# Reshaping a nanobody against ribosomal protein bL25

The surface covered by this nanobody, on the bacterial large ribosomal subunit protein bL25, is a stretch of β-strands bordered by loops, with exposed hydrophobic side chains among charged ones.

Target sequence: MSNFSLPAETRAKTGKGASRALRREGRVPVVVYGGNAEPVAAHVEEKELVRLLNTGNFFDGEVEIVVDGAAVKTVAKDVAVHPVTDRPEHVDFLRV

Starting nanobody: QVQLVESGGGLVQPGGSLRLSCAASGSISRLKDVGWYRQAPGEQRESVASMYHGDITEYADSVKGRFTISRDNAKNTVALQMNSLKPEDTAVYYCHALRIRRGDIYDYWGQGTQVTVSS

This is the structural model for those sequences.
């Protein structure tokens, strides 16, 4: 199983247009949920996420999400892509 | 918009059983996480049992082996079967649901149902 590390920064859980603004600035909104803990809203660098997606192994193993220096083991559950550009729009990670 | 309504709470003797039910106004199949929390007087609310998208379950250590979470998509309900109840299980139990839509997080809570375990 391949393991990946993906740095993230926290963000507001909701917001009008905030997710679209992040994507315009090269950041992709993500959510880390499960594990009997409050969900964390974050964003990651699009270039790093795309690099990991292009490995072909992203969904096969664990992804370590690093938020403010704290690592959380997860698996990617949902990836949404833009229907025209195929750029990632958001990813949901389930804590393991 | 999801509305959650709990039922099934009450008074029970130690060692007894109760089954809590949570009826949802929206489809529970679209929720990332459904589950049960509890809050005892003077304490913080804690997670008891959760069921994630795709039927992955998690339990607090204090209830493992005694409590079982289940769902019925046809009736649009989530249940918590509580066996071998202890006085320490006395609390208000809340149904909780999590929806994640395009990166936005929405939390939904029920009104709570009282469970009292006492002789």

Numbering is sequential along each chain, not an antibody scheme. The binder's CDR3 lay across target V31, Y33 and P39 and alongside the loop from R11 to T14, while CDR2 met the target's G34–N36 loop. All structures and binding effects here are a computer model's estimates, and none was measured. Each design was built on and compared with the best so far, called the working design.

## I100L + G103F

In CDR3, I100 rested on target V31 and Y33, and the G103 backbone hydrogen-bonded to target R11. Set against the starting design, I100L + G103F had inferior predicted binding. No reliable pose emerged, so neither substitution could be singled out.

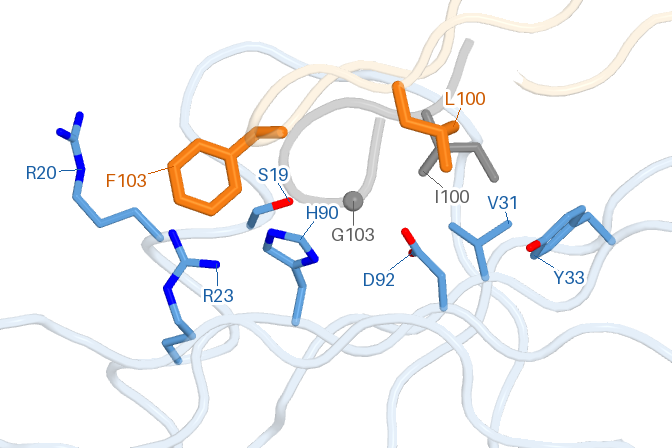
I100L + G103F overlaid on the earlier pose near target R23, V31 and Y33, with old side chains gray, new ones orange and target residues blue. In every panel, a dashed line is a polar contact in that particular model; only those that persist from model to model count as bonds in the text.

## L98Y + I100L + G103R

This design altered the same positions plus L98, which lay against target Y33 and P39. It lost on predicted affinity. Again the binder could not be placed confidently, leaving no contacts to interpret.

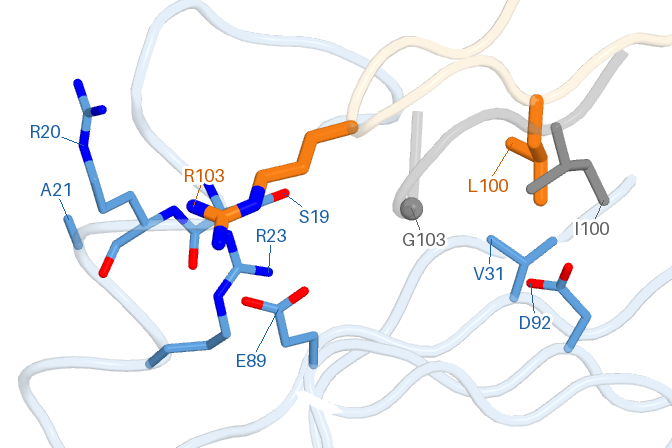
I100L and G103R overlaid on the earlier pose near target R20, R23 and V31.

## G103Y

Here only G103, the backbone partner of target R11, changed. The variant was modelled as a weaker binder, also without a dependable pose. Glycine needs little room and permits unusual backbone angles, and tyrosine may have cost either advantage.

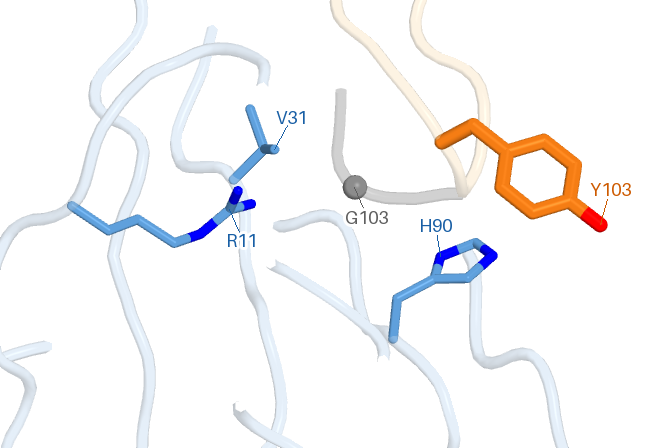
G103Y overlaid on the earlier pose near target R11, V31 and H90.

## D107E

D107 in CDR3 only grazed target K13. With D107E, predicted binding went up. Glutamate's extra methylene probably supplied the reach for a new salt bridge to K13, outweighing the like charge of nearby target E38. This became the working design.

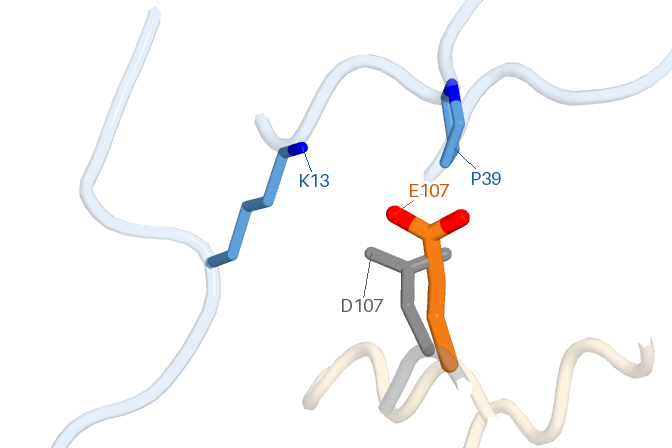
D107E beside target K13 and P39.

## I56R + E58D + D104E

In CDR2, I56 brushed target K77 and L94, while E58 hydrogen-bonded to the backbone of target G35 and N36. In CDR3, D104 leaned on target T14. Predicted binding of I56R + E58D + D104E proved superior.

R56 lay along target L94 and V96 and hydrogen-bonded to the R95 backbone. E104 kept T14 and reached the backbone of target G15 and K16, whereas the shorter D58 loosened its hold. The longer side chains plausibly paid for that loss, though none was tested alone. All three were carried forward.

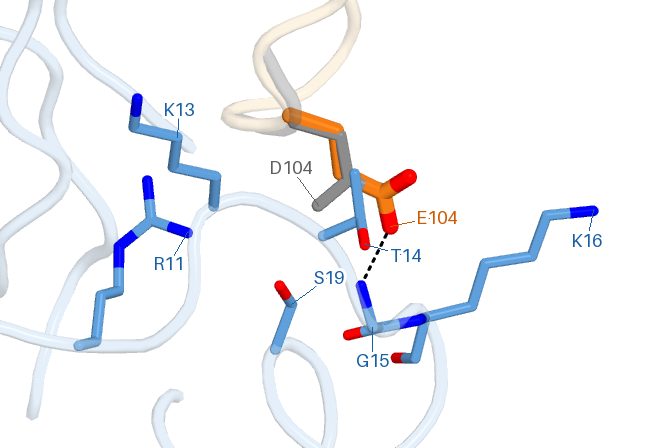
D104E beside target T14, G15 and K16.

## R102L + G103S + I105F

R102 rested on target H90, next to G103 and its bond with target R11. I105 nestled among target K13, V31, P39 and A41, sharing a backbone hydrogen bond with K13. The variant lost to the working design on computed affinity.

S103 added a hydrogen bond to target S19, but L102 drew away from H90, F105 lacked the K13 backbone bond, and binder E104 released target G15 and K16. The loop had probably shifted.

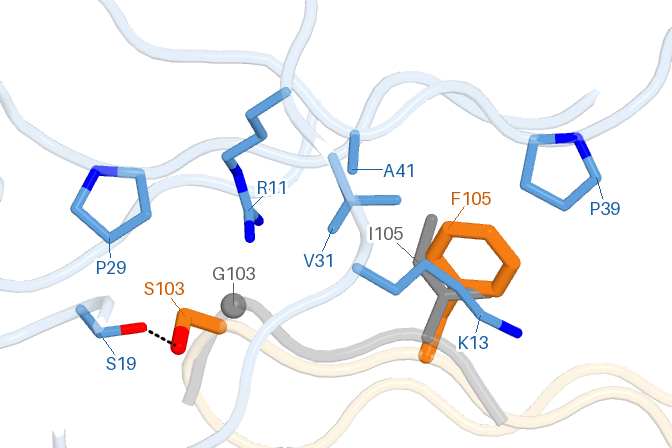
G103S and I105F among target R11, K13, S19 and V31.

## Y52L + R102Y + E104H

Y52 in CDR2 touched target G34 and L94 and hydrogen-bonded to the G35 backbone. R102 met target H90, and E104 held target T14 to K16. The variant was predicted to be a much weaker binder.

L52 touched target Y33 and L94 but had no hydroxyl to offer G35. Y102 and H104 both bonded to target S19 instead of their former partners. Losing backbone bonds in both loops may explain the large drop.

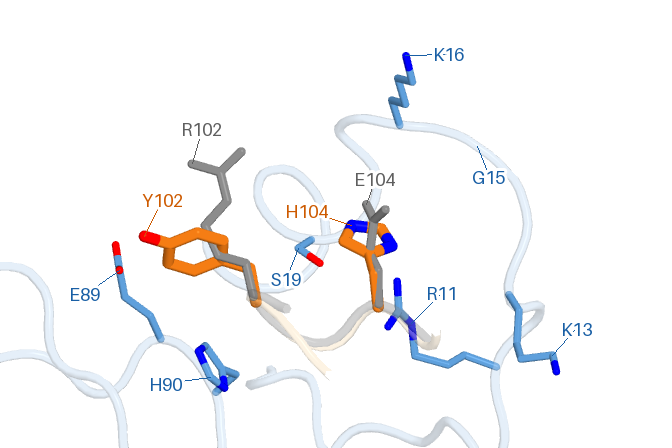
R102Y and E104H near target K16, S19 and H90.

## K32N + I100Q

K32 in CDR1 lay on target Y33 and formed salt bridges with D78 and D92, while I100 covered target V31, Y33 and D92. With K32N + I100Q, expected binding went down.

N32 hydrogen-bonded to D92 but carried no charge. Q100 left Y33 and bonded to target R11, V91 and D92. Neutral hydrogen bonds apparently could not replace the charge pairing and hydrophobic cover.

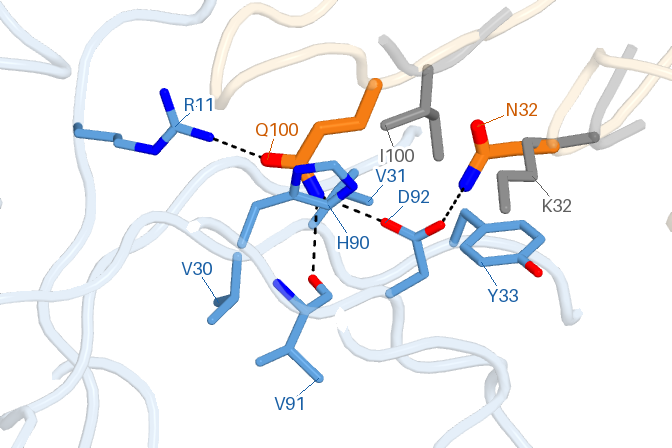
K32N and I100Q near target V31, Y33 and D92.

## R102K

R102K shortened the side chain resting on target H90 but kept its charge. Predicted binding was indistinguishable from the working design's, which was retained. K102 only skimmed target R23 and H90, suggesting that arginine's packing contributed little.

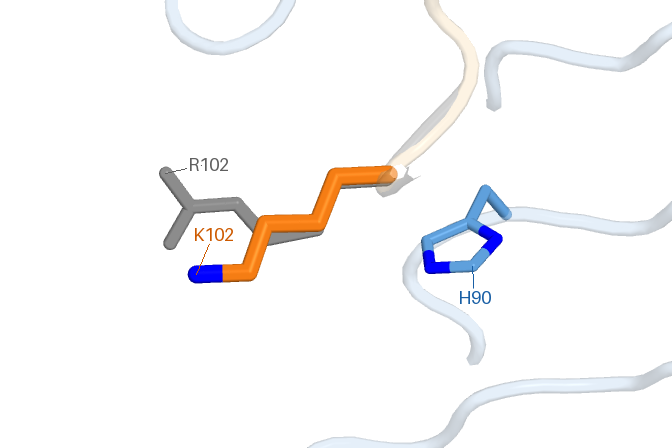
R102K beside target H90.

## I105A

I105 filled the space among target K13, V31, P39 and A41. The alanine variant lost on predicted affinity. A105 touched only V31, and both the backbone bond and binder E107's salt bridge to K13 disappeared. Isoleucine's bulk likely held this part of CDR3 in place.

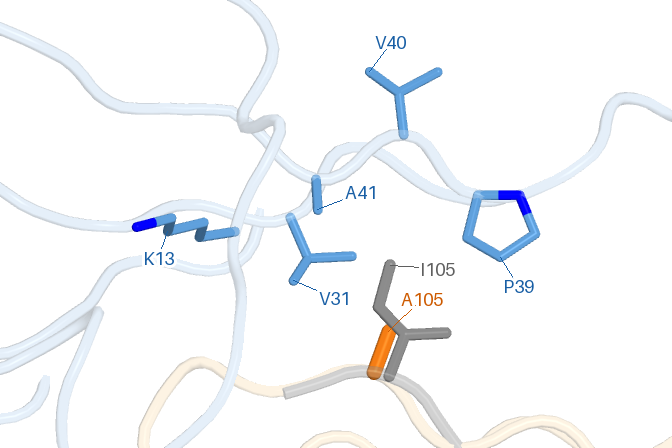
I105A among target K13, V31, P39 and A41.

## Y59T + I105L + Y106T

Y59 lightly touched target N36, I105 occupied its site beside target V31 and P39, and Y106 leaned on target T14. The variant was computed to be a weaker binder.

L105 reproduced isoleucine's contacts and T59 still grazed N36, but T106 lost T14, and binder E104 lost target K16. These losses might account for the decline, though the substitutions were never separated.

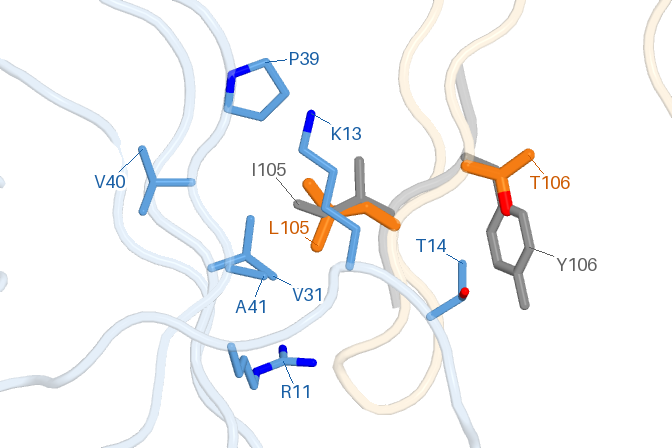
I105L and Y106T near target K13, T14, V31 and P39.

## K32L + I100F

K32 paired with target D78 and D92, and both it and I100 touched target Y33. With K32L + I100F, predicted binding fell sharply.

L32 kept Y33 but could form no salt bridges. F100 left Y33 for target P29, V30, V31 and H90, and binder L98 lost Y33 too. A hydrophobic residue probably suited the acidic patch poorly, and the ring may have unsettled its neighbours.

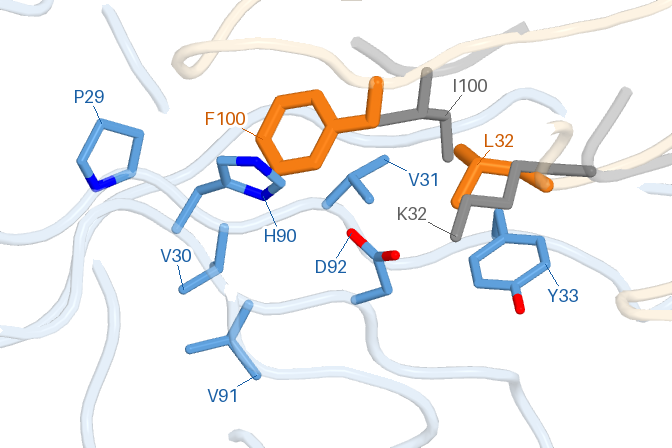
K32L and I100F near target V31, Y33, H90 and D92.

## R102W + E104M

R102 contacted target H90, and E104 hydrogen-bonded to the backbone of target G15 and K16. Modelled binding of R102W + E104M was far inferior.

W102 lay on target E89 and H90, while M104 merely touched G15, and binder I105 lost target K13. Methionine cannot mimic a carboxylate's hydrogen bonds, which may have let the loop slip, though tryptophan could share the blame.

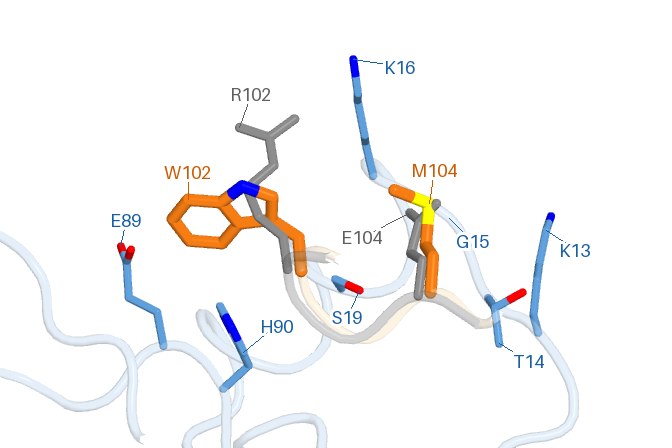
R102W and E104M near target G15, K16, E89 and H90.

## D58I + G103L

D58 sat at the fringe of target G35 and N36, and G103 bonded to target R11. The variant lost heavily on predicted affinity and yielded no trustworthy pose. Crowding at 103 would fit the earlier designs, but losing the aspartate could also have mattered.

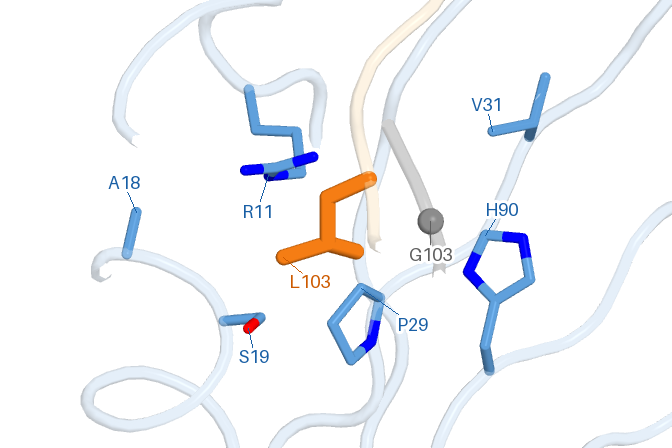
G103L near target R11, S19, P29 and H90.

## G103E

This design placed an acid at G103, beside target R11. It was predicted to be a far weaker binder.

E103 kept the backbone bond and even gained a salt bridge with target R23. However, binder E104 lost its packing on target T14, and I105 let go of target K13. Accommodating the side chain seemingly displaced the loop, so an attractive new contact came at its neighbours' expense.

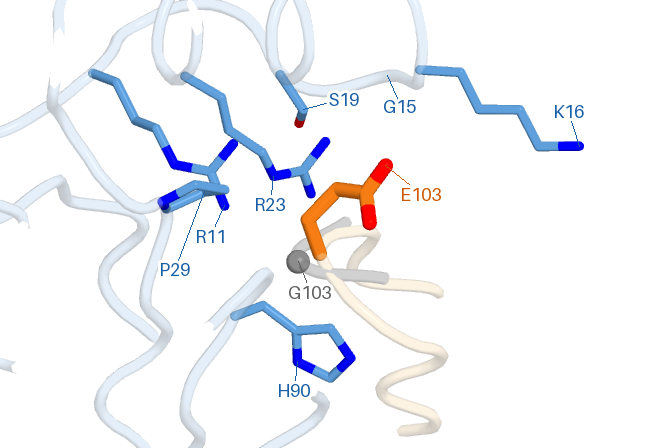
G103E near target R11, S19, R23 and P29.

## D58H

D58 made only glancing contact with target G35 and N36. With D58H, expected binding dropped steeply, and no pose was convincing. Such light contacts did not explain the loss. Since both glutamate and aspartate had been accommodated, an acid may matter here.

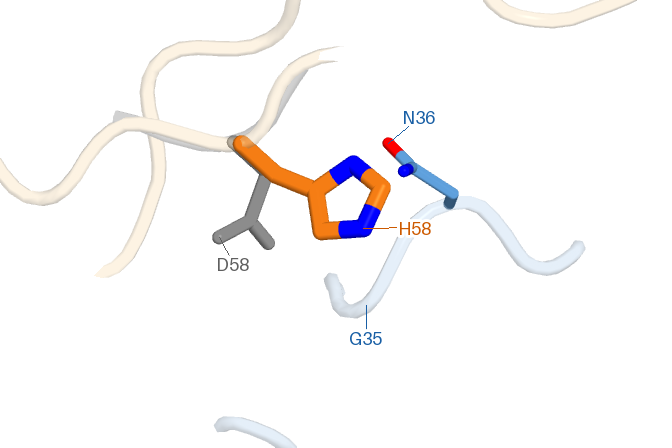
D58H overlaid on the earlier pose beside target G35 and N36.

## D55G + R102K

D55 in CDR2 had no persistent target contact, and R102 rested on target H90. Predicted binding of D55G + R102K was superior, and both substitutions were kept.

G55 likewise had no steady partner, and K102 just brushed target S19, R23 and H90. Because R102K alone had tied, D55G was the likelier cause. The contacts did not show why, although glycine might have eased the CDR2 turn.

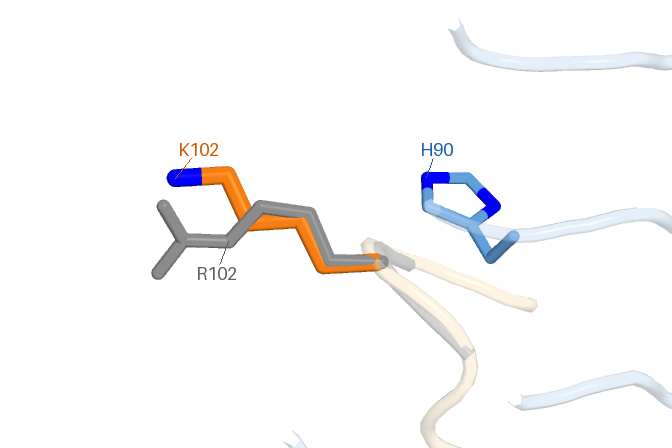
R102K next to target H90.

## I100L + G103R + I105V

I100 covered target V31, Y33 and D92, G103 bonded to target R11, and I105 held target K13, V31, P39 and A41. The variant lost badly on computed affinity and could not be positioned reliably. That matched the other replacements of G103, without revealing what either isoleucine substitution did.

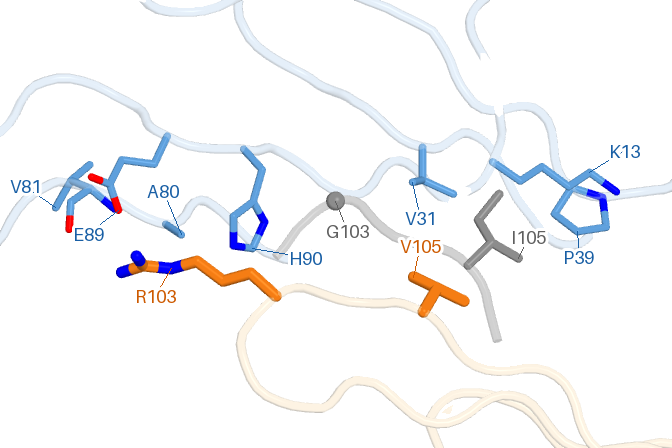
G103R and I105V overlaid on the earlier pose near target K13, V31 and H90.

## The resulting design

The best design carried D55G + I56R + E58D + R102K + D104E + D107E. It was predicted to bind far better than the starting nanobody, with moderate confidence in the modelled interface.

Final sequence: QVQLVESGGGLVQPGGSLRLSCAASGSISRLKDVGWYRQAPGEQRESVASMYHGGRTDYADSVKGRFTISRDNAKNTVALQMNSLKPEDTAVYYCHALRIRKGEIYEYWGQGTQVTVSS

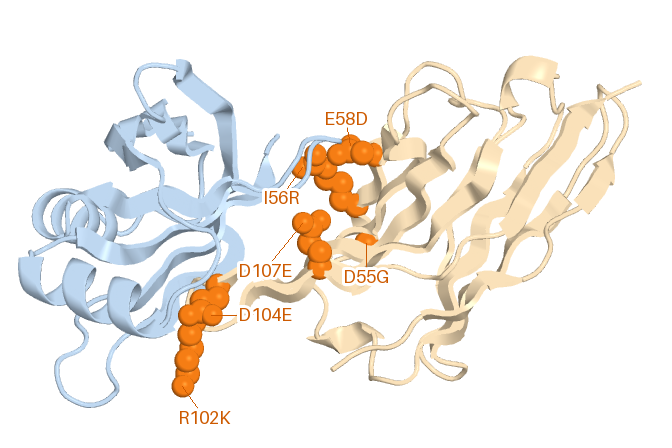
The final complex, with the target pale blue, the binder pale orange and substituted side chains as orange spheres.

## What bL25 wants from a binder

The predictions favored a hydrophobic centre, with binder L98, I100 and a full-sized aliphatic residue at 105 covering target V31, Y33, P39 and A41. Beside it, they favored a positive charge at binder 32 for target D78 and D92.

At the edges, the favored side chains were long and polar: E107 for target K13, E104 for the G15 and K16 backbone, and R56 along L94 to V96. Binder Y52 and an acid at 58 faced target G35, while 102 accepted arginine or lysine and 55 apparently benefited from glycine. Support for several of these choices came only from combined substitutions.

The predictions argued against any tested replacement of G103, alanine at 105, histidine at 58, and combinations that removed the charge at 32 or 104. New contacts tended not to pay when they cost CDR3 its backbone hydrogen bonds to the target's K13–K16 stretch.